# Interface mutations in a minibinder against a Nudix hydrolase domain-containing protein

## The starting interface

The starting design is a 73-residue minibinder that lays helices 1 and 3 across strands and loops of its target, a Nudix hydrolase domain-containing protein.

Target: MRPLPTIHDREEQPLESGRREILHLEFSNGERRRYERLVSGGHGSVIIAAVPDPGTVLLVREYAAGTHRYELGLPKGRMDAGETVEEAADRELKEEVGMGARKLTRVRSITLAPGYMSHQIHLVLAEDLYPERLPGDEPEELEVVPWRLDRLGDLMLREDCSEGRSLASLFIVRELLKERG

Starting design: RKKYKDASKEEQQEVFKLMMPFIYEYADYEPDDPELQEEFEKFEEMLEEKFTEKDAKYLMKILKKLWYNFSQQ

Predicted starting complex, target first:
């Protein structure tokens, strides 16, 4: 097992959310490197695979400022201080999808770009759904799009479905639900 | 007839469980198909047996949006 590099120095620059860091590292072989990273603010995030039945998942179509287009993917949101992952997932699902879930399973965390971002998101499988909406912060109501899990091959080729966290989560959930049957 | 929010979560879940088979069965229908419209009316009548007229309309809006978004893929 290889030890982690030693952090000799850390330069920080605050951002509106989180911070930019430069790490001055020494690897166990003595090599020294300077790495930049973005450290997330807040209390974590959730990405939710809500399944009305084992063969279907609920997607949303939401405006993405980074690409300046509408993206089809899984609902996601930031956790509030003091929330469990399951509590945040249930709240975000009600806010973005208008559904609650009676069964919530924390599957695993997923990174976005671990080479330079600390960001992680908790994948939650939401089952036993019921209509219930909470008011949210979204500027507009999101379209909710049921999608068949045996049609992920079509989804993954769409230009408007490009987010890695959504795609990874969808295939993880499809495989988990297959193993149950 | 009661308000939807006063129903148990079990009853609320049962409403949603009825919506998905409907969506799948009528996925290939056109929005203006008379048979589809009749089936929406039957679904709404069933909801009105359990819930207020306002809440049945709310639930029908959910059903119709989900059906449309599923069928237009």

On binder helix 1, Phe16 rests on a hydrophobic patch formed by target Pro52, Met99, Leu129 and Pro131, while polar side chains reach target Arg102, Asp53 and Thr56. Helix 3 and the binder's tail follow the target from Glu141 to Arg148. From a loop, binder Tyr4 packs against target Pro131 and hydrogen-bonds to its backbone.

All structures and binding outcomes here are computed predictions, not measurements. Each variant is made from the best design so far, called the working design, and compared with it.

## Contacts along helices 1 and 3

Lys9→Leu + Met20→Ala + Tyr58→Ile seems to hurt predicted binding severely. In the working design, Lys9 lies against target Tyr130, Met20 meets target Pro52, and Tyr58 only grazes target Arg133. The variant cannot be placed reliably on the target, so its contacts offer no explanation.

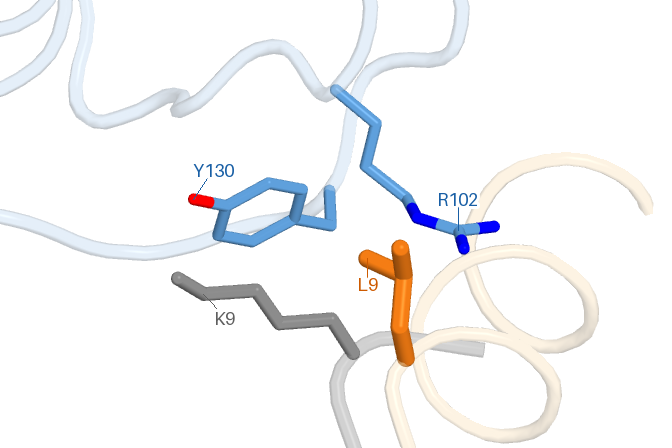
Lys9→Leu is overlaid on the earlier pose near target Arg102 and Tyr130, with the old side chain gray, the new one orange and target residues blue. Only one of the repeated predictions is pictured each time, with dashes for its possible hydrogen bonds; the description keeps to bonds found in a majority of the models.

Against the working design, Tyr24→Asp + Lys65→Ala + Leu66→Met is predicted to bind more weakly. Asp24 loses the tyrosine's hydrogen bonds to target Asp53 and Thr56, and Ala65 gives up a salt bridge to target Glu141. Ala65 and Met66 both touch target Pro146, but the leucine's contact with target Val144 is gone, and the pose shifts. The lost polar pairings are a plausible cause, though no mutation is isolated.

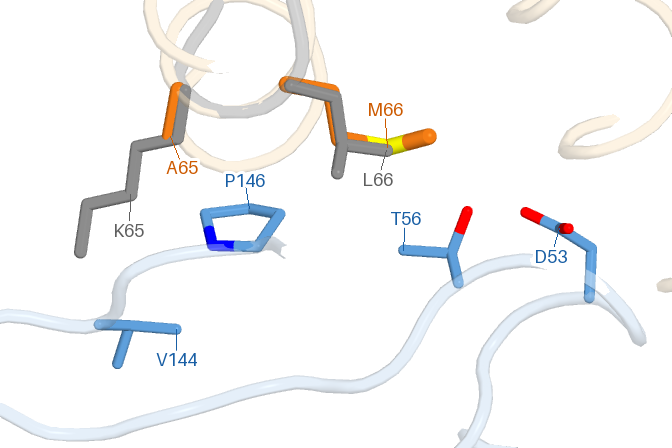
Leu66→Met + Lys65→Ala is shown with target Asp53, Thr56, Val144 and Pro146, the old binder overlaid on the new pose.

In terms of predicted binding, Glu10→Gln + Phe70→Leu + Gln73→Tyr is a step backward. Neutral Gln10 loses the salt bridge to target Arg102, and Leu70 keeps target Pro146 but no longer reaches Arg148. Tyr73 trades a hydrogen bond with the backbone of target Pro146 for one with target Arg61, which apparently does not make up the losses.

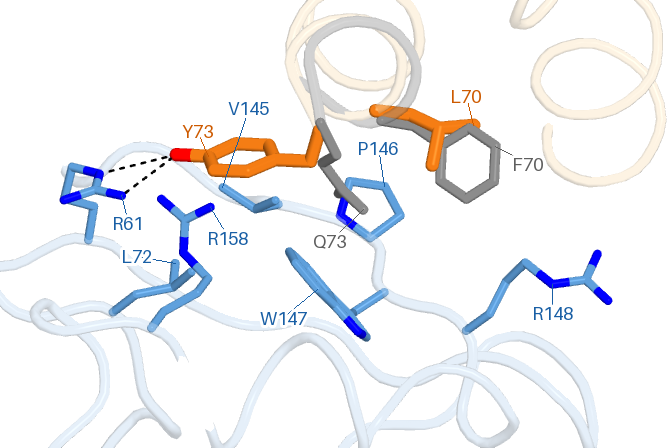
Gln73→Tyr + Phe70→Leu is shown with target Arg61, Val145, Pro146, Trp147, Arg148 and Arg158.

## The hydrophobic patch and the N-terminal loop

Scored against the working design, Tyr4→Phe + Phe16→Trp + Tyr58→Phe is predicted to bind far worse. No dependable pose emerges. Phe4 lacks a hydroxyl to offer the backbone of target Pro131, and Trp16 may crowd the hydrophobic patch, but both reasons are inferred from chemistry alone.

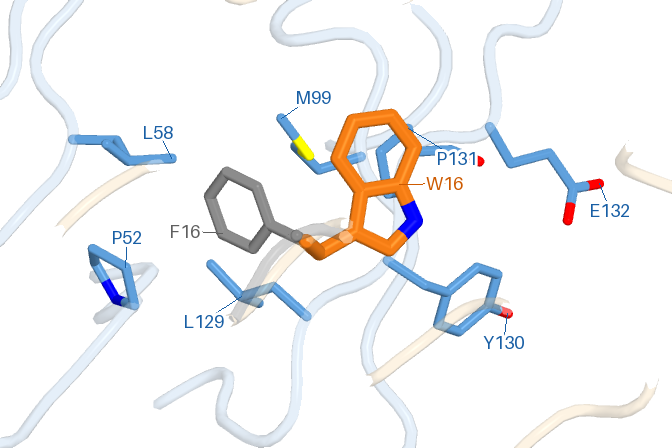
Phe16→Trp is overlaid on the earlier pose among target Pro52, Met99, Leu129 and Pro131.

Tyr4→Ile + Leu66→Tyr + Phe70→Arg appears to damage modelled binding greatly. It removes Tyr4 together with two hydrophobic side chains that cover target Pro146. The variant's placement is too uncertain to show which change matters.

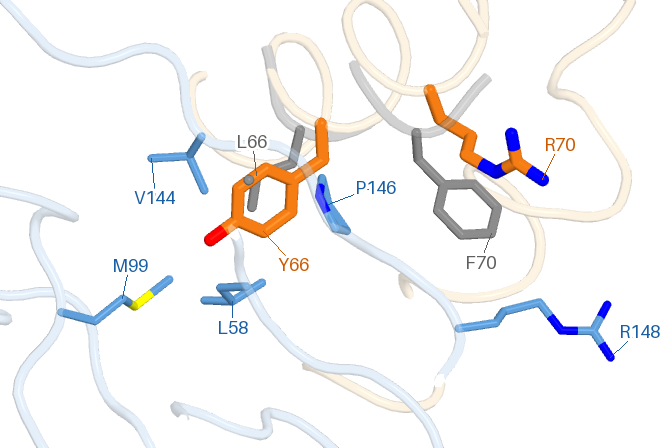
Leu66→Tyr + Phe70→Arg is shown with target Val144, Pro146 and Arg148.

Compared with the working design, Phe16→Val is predicted to bind more strongly. Valine keeps the ring's contacts with target Pro52, Met99, Leu129 and Pro131 and adds Tyr130. Binder Lys9, Gln13 and Met20 also gain packing against target Arg102, Tyr130 and Thr56, respectively, suggesting that the smaller side chain lets helix 1 settle more closely. This variant becomes the working design.

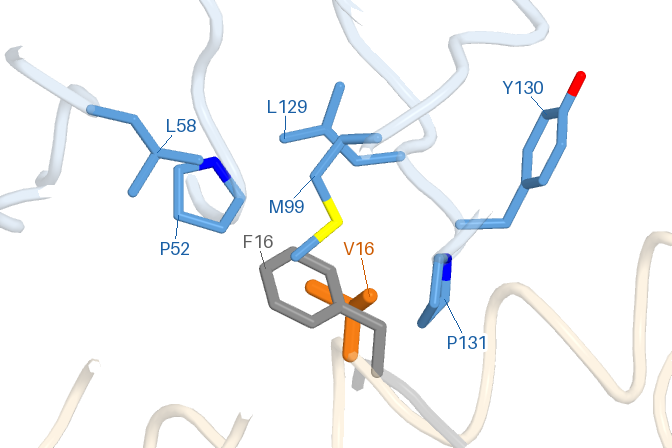
Phe16→Val is shown among target Pro52, Met99, Leu129, Tyr130 and Pro131.

For predicted binding, Tyr4→Trp is a large step backward. Tryptophan still lies against target Pro131 but loses the backbone hydrogen bond, and binder Gln13 and Val16 shed some packing. An aromatic ring alone therefore seems insufficient here, and tyrosine's hydroxyl and shape probably both matter.

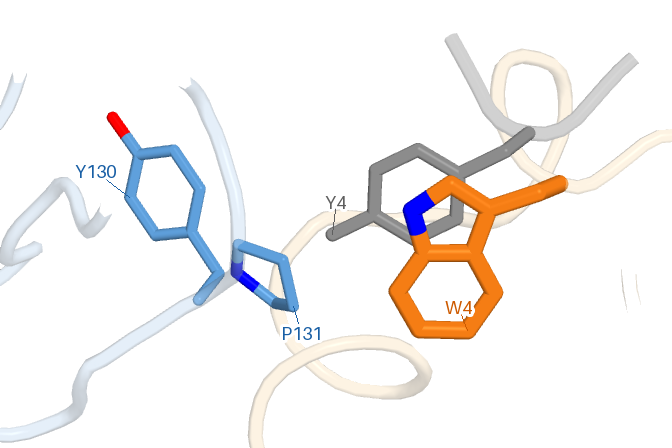
Tyr4→Trp is shown beside target Tyr130 and Pro131.

## Helix 1 and the rim of helix 3

Gln13→Lys + Tyr24→Glu + Asn69→Lys is judged far worse than the working design in computed binding. Lys13 and Lys69 form salt bridges with target Asp128 and Glu143, but hydrogen bonds to target Arg102 and the Val144 backbone disappear. Glu24 loses the tyrosine's hydrogen bonds and puts a negative charge beside target Asp53. These costs seem to outweigh the new charge pairs.

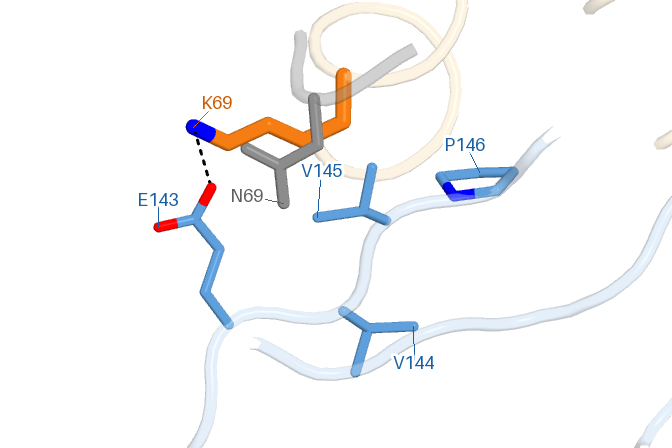
Asn69→Lys is shown with target Glu143, Val144, Val145 and Pro146.

Gln13→Ser + Val16→Met + Asp33→Ser seems not to matter for predicted binding. Ser13 gives up glutamine's packing but preserves the hydrogen bond to target Arg102. Met16 holds target Pro52, Met99 and Leu129 while losing Tyr130 and Pro131, and binder position 33 makes no lasting contact either way. The mutations are not carried forward.

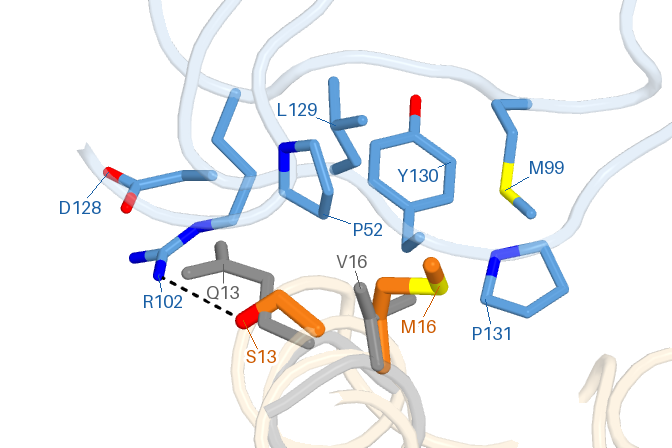
Val16→Met + Gln13→Ser is shown with target Pro52, Met99, Arg102, Asp128 and Leu129.

Set against the working design, Tyr58→Ile is about equivalent in expected binding. The faint touch on target Arg133 vanishes at little apparent cost, and Tyr58 stays. This suggests that the earlier loss with Ile58 owed more to the accompanying mutations at binder Lys9, Met20 or both.

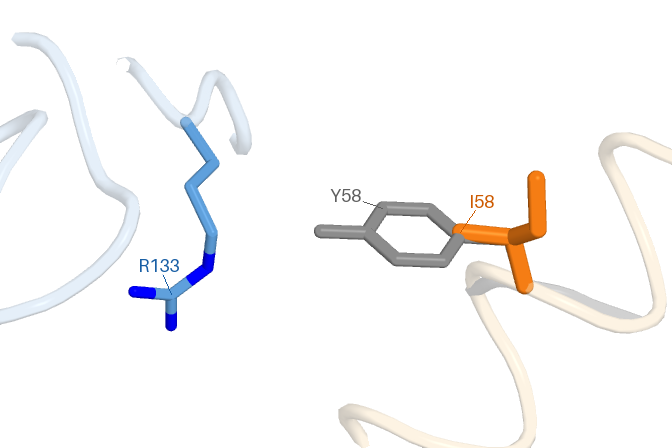
Tyr58→Ile is shown near target Arg133.

In modelled binding, Val16→Ile is neither a gain nor a loss. Isoleucine, also branched and aliphatic, retains all of valine's partners except target Leu129. The patch seems to tolerate the extra carbon, and Val16 remains.

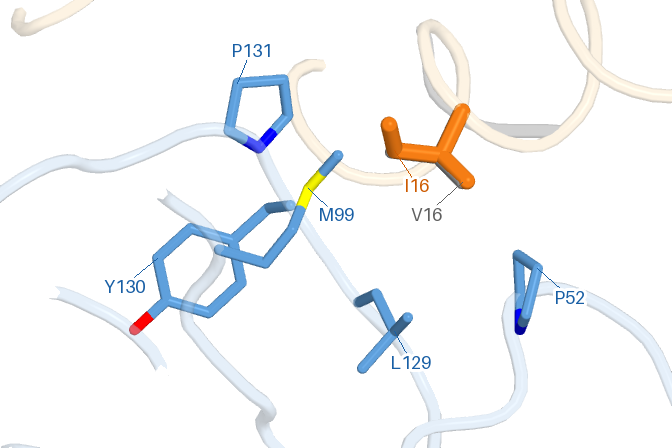
Val16→Ile is shown among target Pro52, Met99, Leu129, Tyr130 and Pro131.

When Tyr58→Arg is scored against the working design, its predicted binding is about the same. Arginine forms no persistent contact where tyrosine brushed target Arg133, consistent with a peripheral position. It is not adopted.

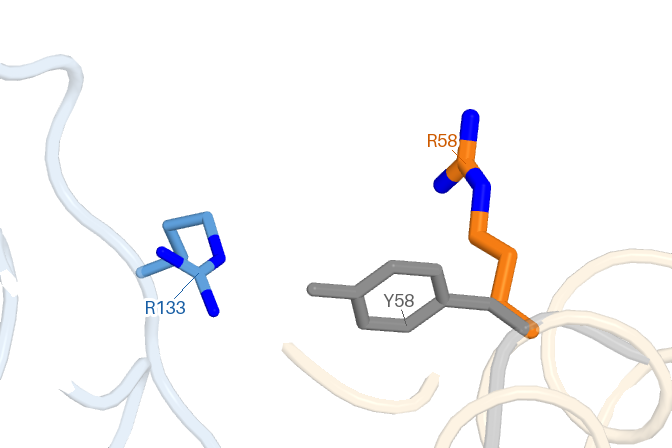
Tyr58→Arg is shown near target Arg133.

## Aromatic and hydrogen-bonding positions around the patch

Tyr4→Trp + Tyr24→Phe + Leu59→Phe seems to weaken predicted binding sharply. The variant has no trustworthy pose. Phe24 lacks a hydroxyl for target Asp53 and Thr56, and Phe59 adds bulk where leucine meets target Pro131. Neither can be blamed, since Trp4 produces a large loss on its own.

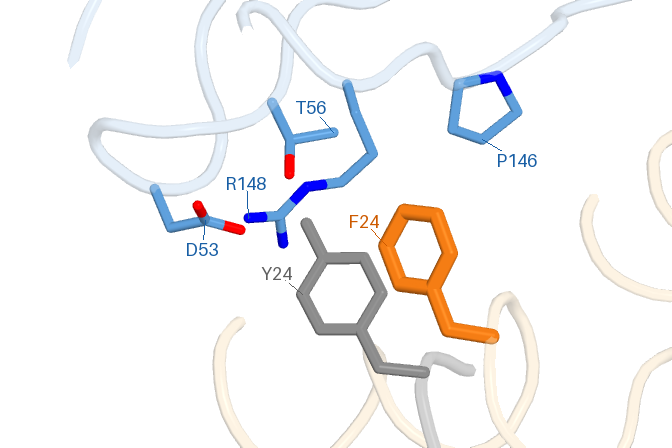
Tyr24→Phe is shown with target Asp53, Thr56, Pro146 and Arg148.

Relative to the working design, Tyr4→Asn + Gln13→Arg + Phe70→Ile is expected to bind far more weakly. Asn4 lets go of target Pro131, and Ile70 only skims target Pro146, where phenylalanine also reached Arg148. Arg13 packs broadly but replaces a hydrogen bond to target Arg102 with a nearby like charge. Any of these could contribute.

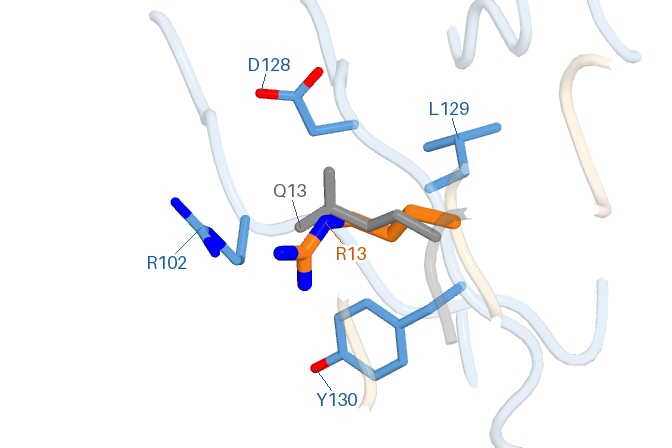
Gln13→Arg is shown with target Arg102, Asp128, Leu129 and Tyr130.

In terms of predicted binding, Gln13→Ser + Tyr24→His + Phe70→Tyr is an improvement. Ser13 keeps the hydrogen bond to target Arg102, His24 keeps those to target Asp53 and Thr56, and Tyr70 still covers target Pro146 and Arg148. Binder Glu10 gains packing against target Arg102, and binder Lys17 forms a salt bridge with target Asp128, though it also nears the positive Arg102. The shorter Ser13 may make room for these neighbors, but it also appears in an earlier neutral variant, and no single mutation can be credited. All three enter the working design.

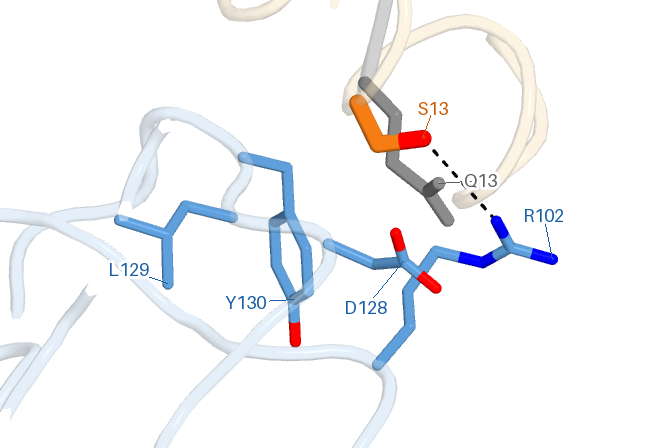
Gln13→Ser is shown with target Arg102, Asp128, Leu129 and Tyr130.

Asn69→His appears to make little difference to computed binding. Histidine maintains the packing along target Glu143, Val144 and Val145 without asparagine's hydrogen bond to the Val144 backbone, so that bond may be dispensable. Asn69 is retained.

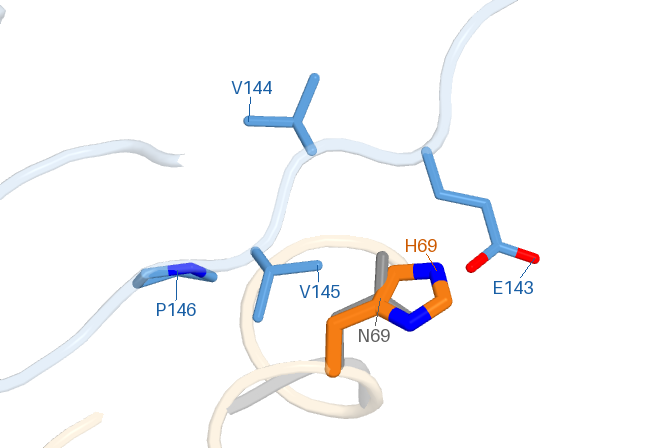
Asn69→His is shown with target Glu143, Val144, Val145 and Pro146.

## The whole interface

The best design overall carries Gln13→Ser + Phe16→Val + Tyr24→His + Phe70→Tyr. Its interface is modelled with confidence, and it is predicted to bind far better than the starting design.

Final design: RKKYKDASKEEQSEVVKLMMPFIHEYADYEPDDPELQEEFEKFEEMLEEKFTEKDAKYLMKILKKLWYNYSQQ

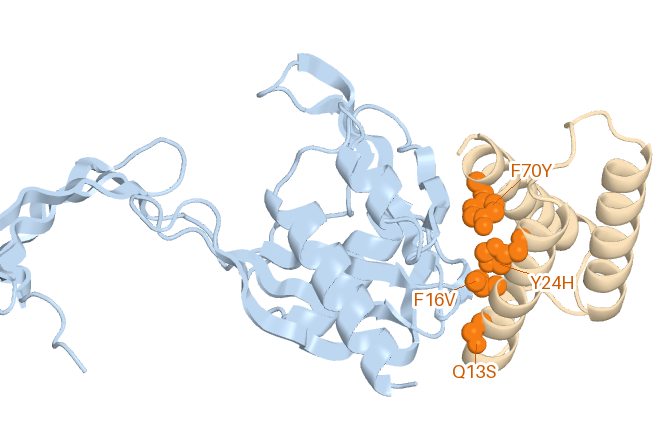
The final complex is shown with the target pale blue, the binder pale orange and side chains that differ from the start as orange spheres.

Against this target, the predictions favor tyrosine at binder position 4, packed against target Pro131 and bonded to its backbone. Every variant that replaces it fares far worse. At position 16 they favor an aliphatic side chain over phenylalanine for the hydrophobic patch, with valine and isoleucine about equal. On either side they favor neutral hydrogen-bonding groups: serine or glutamine at 13 for target Arg102, and histidine or tyrosine at 24 for target Asp53 and Thr56.

On helix 3, the favored designs keep an aromatic ring at 70 over target Pro146 and Arg148, leucines at 59 and 66, and Lys65 opposite target Glu141. Position 58 is tolerant, and 69 accepts histidine. On the less certain evidence of combined mutations, the predictions disfavor a positive charge at 13, a negative charge at 24, loss of the ring at 70, and replacing binder Lys9 and Met20 together.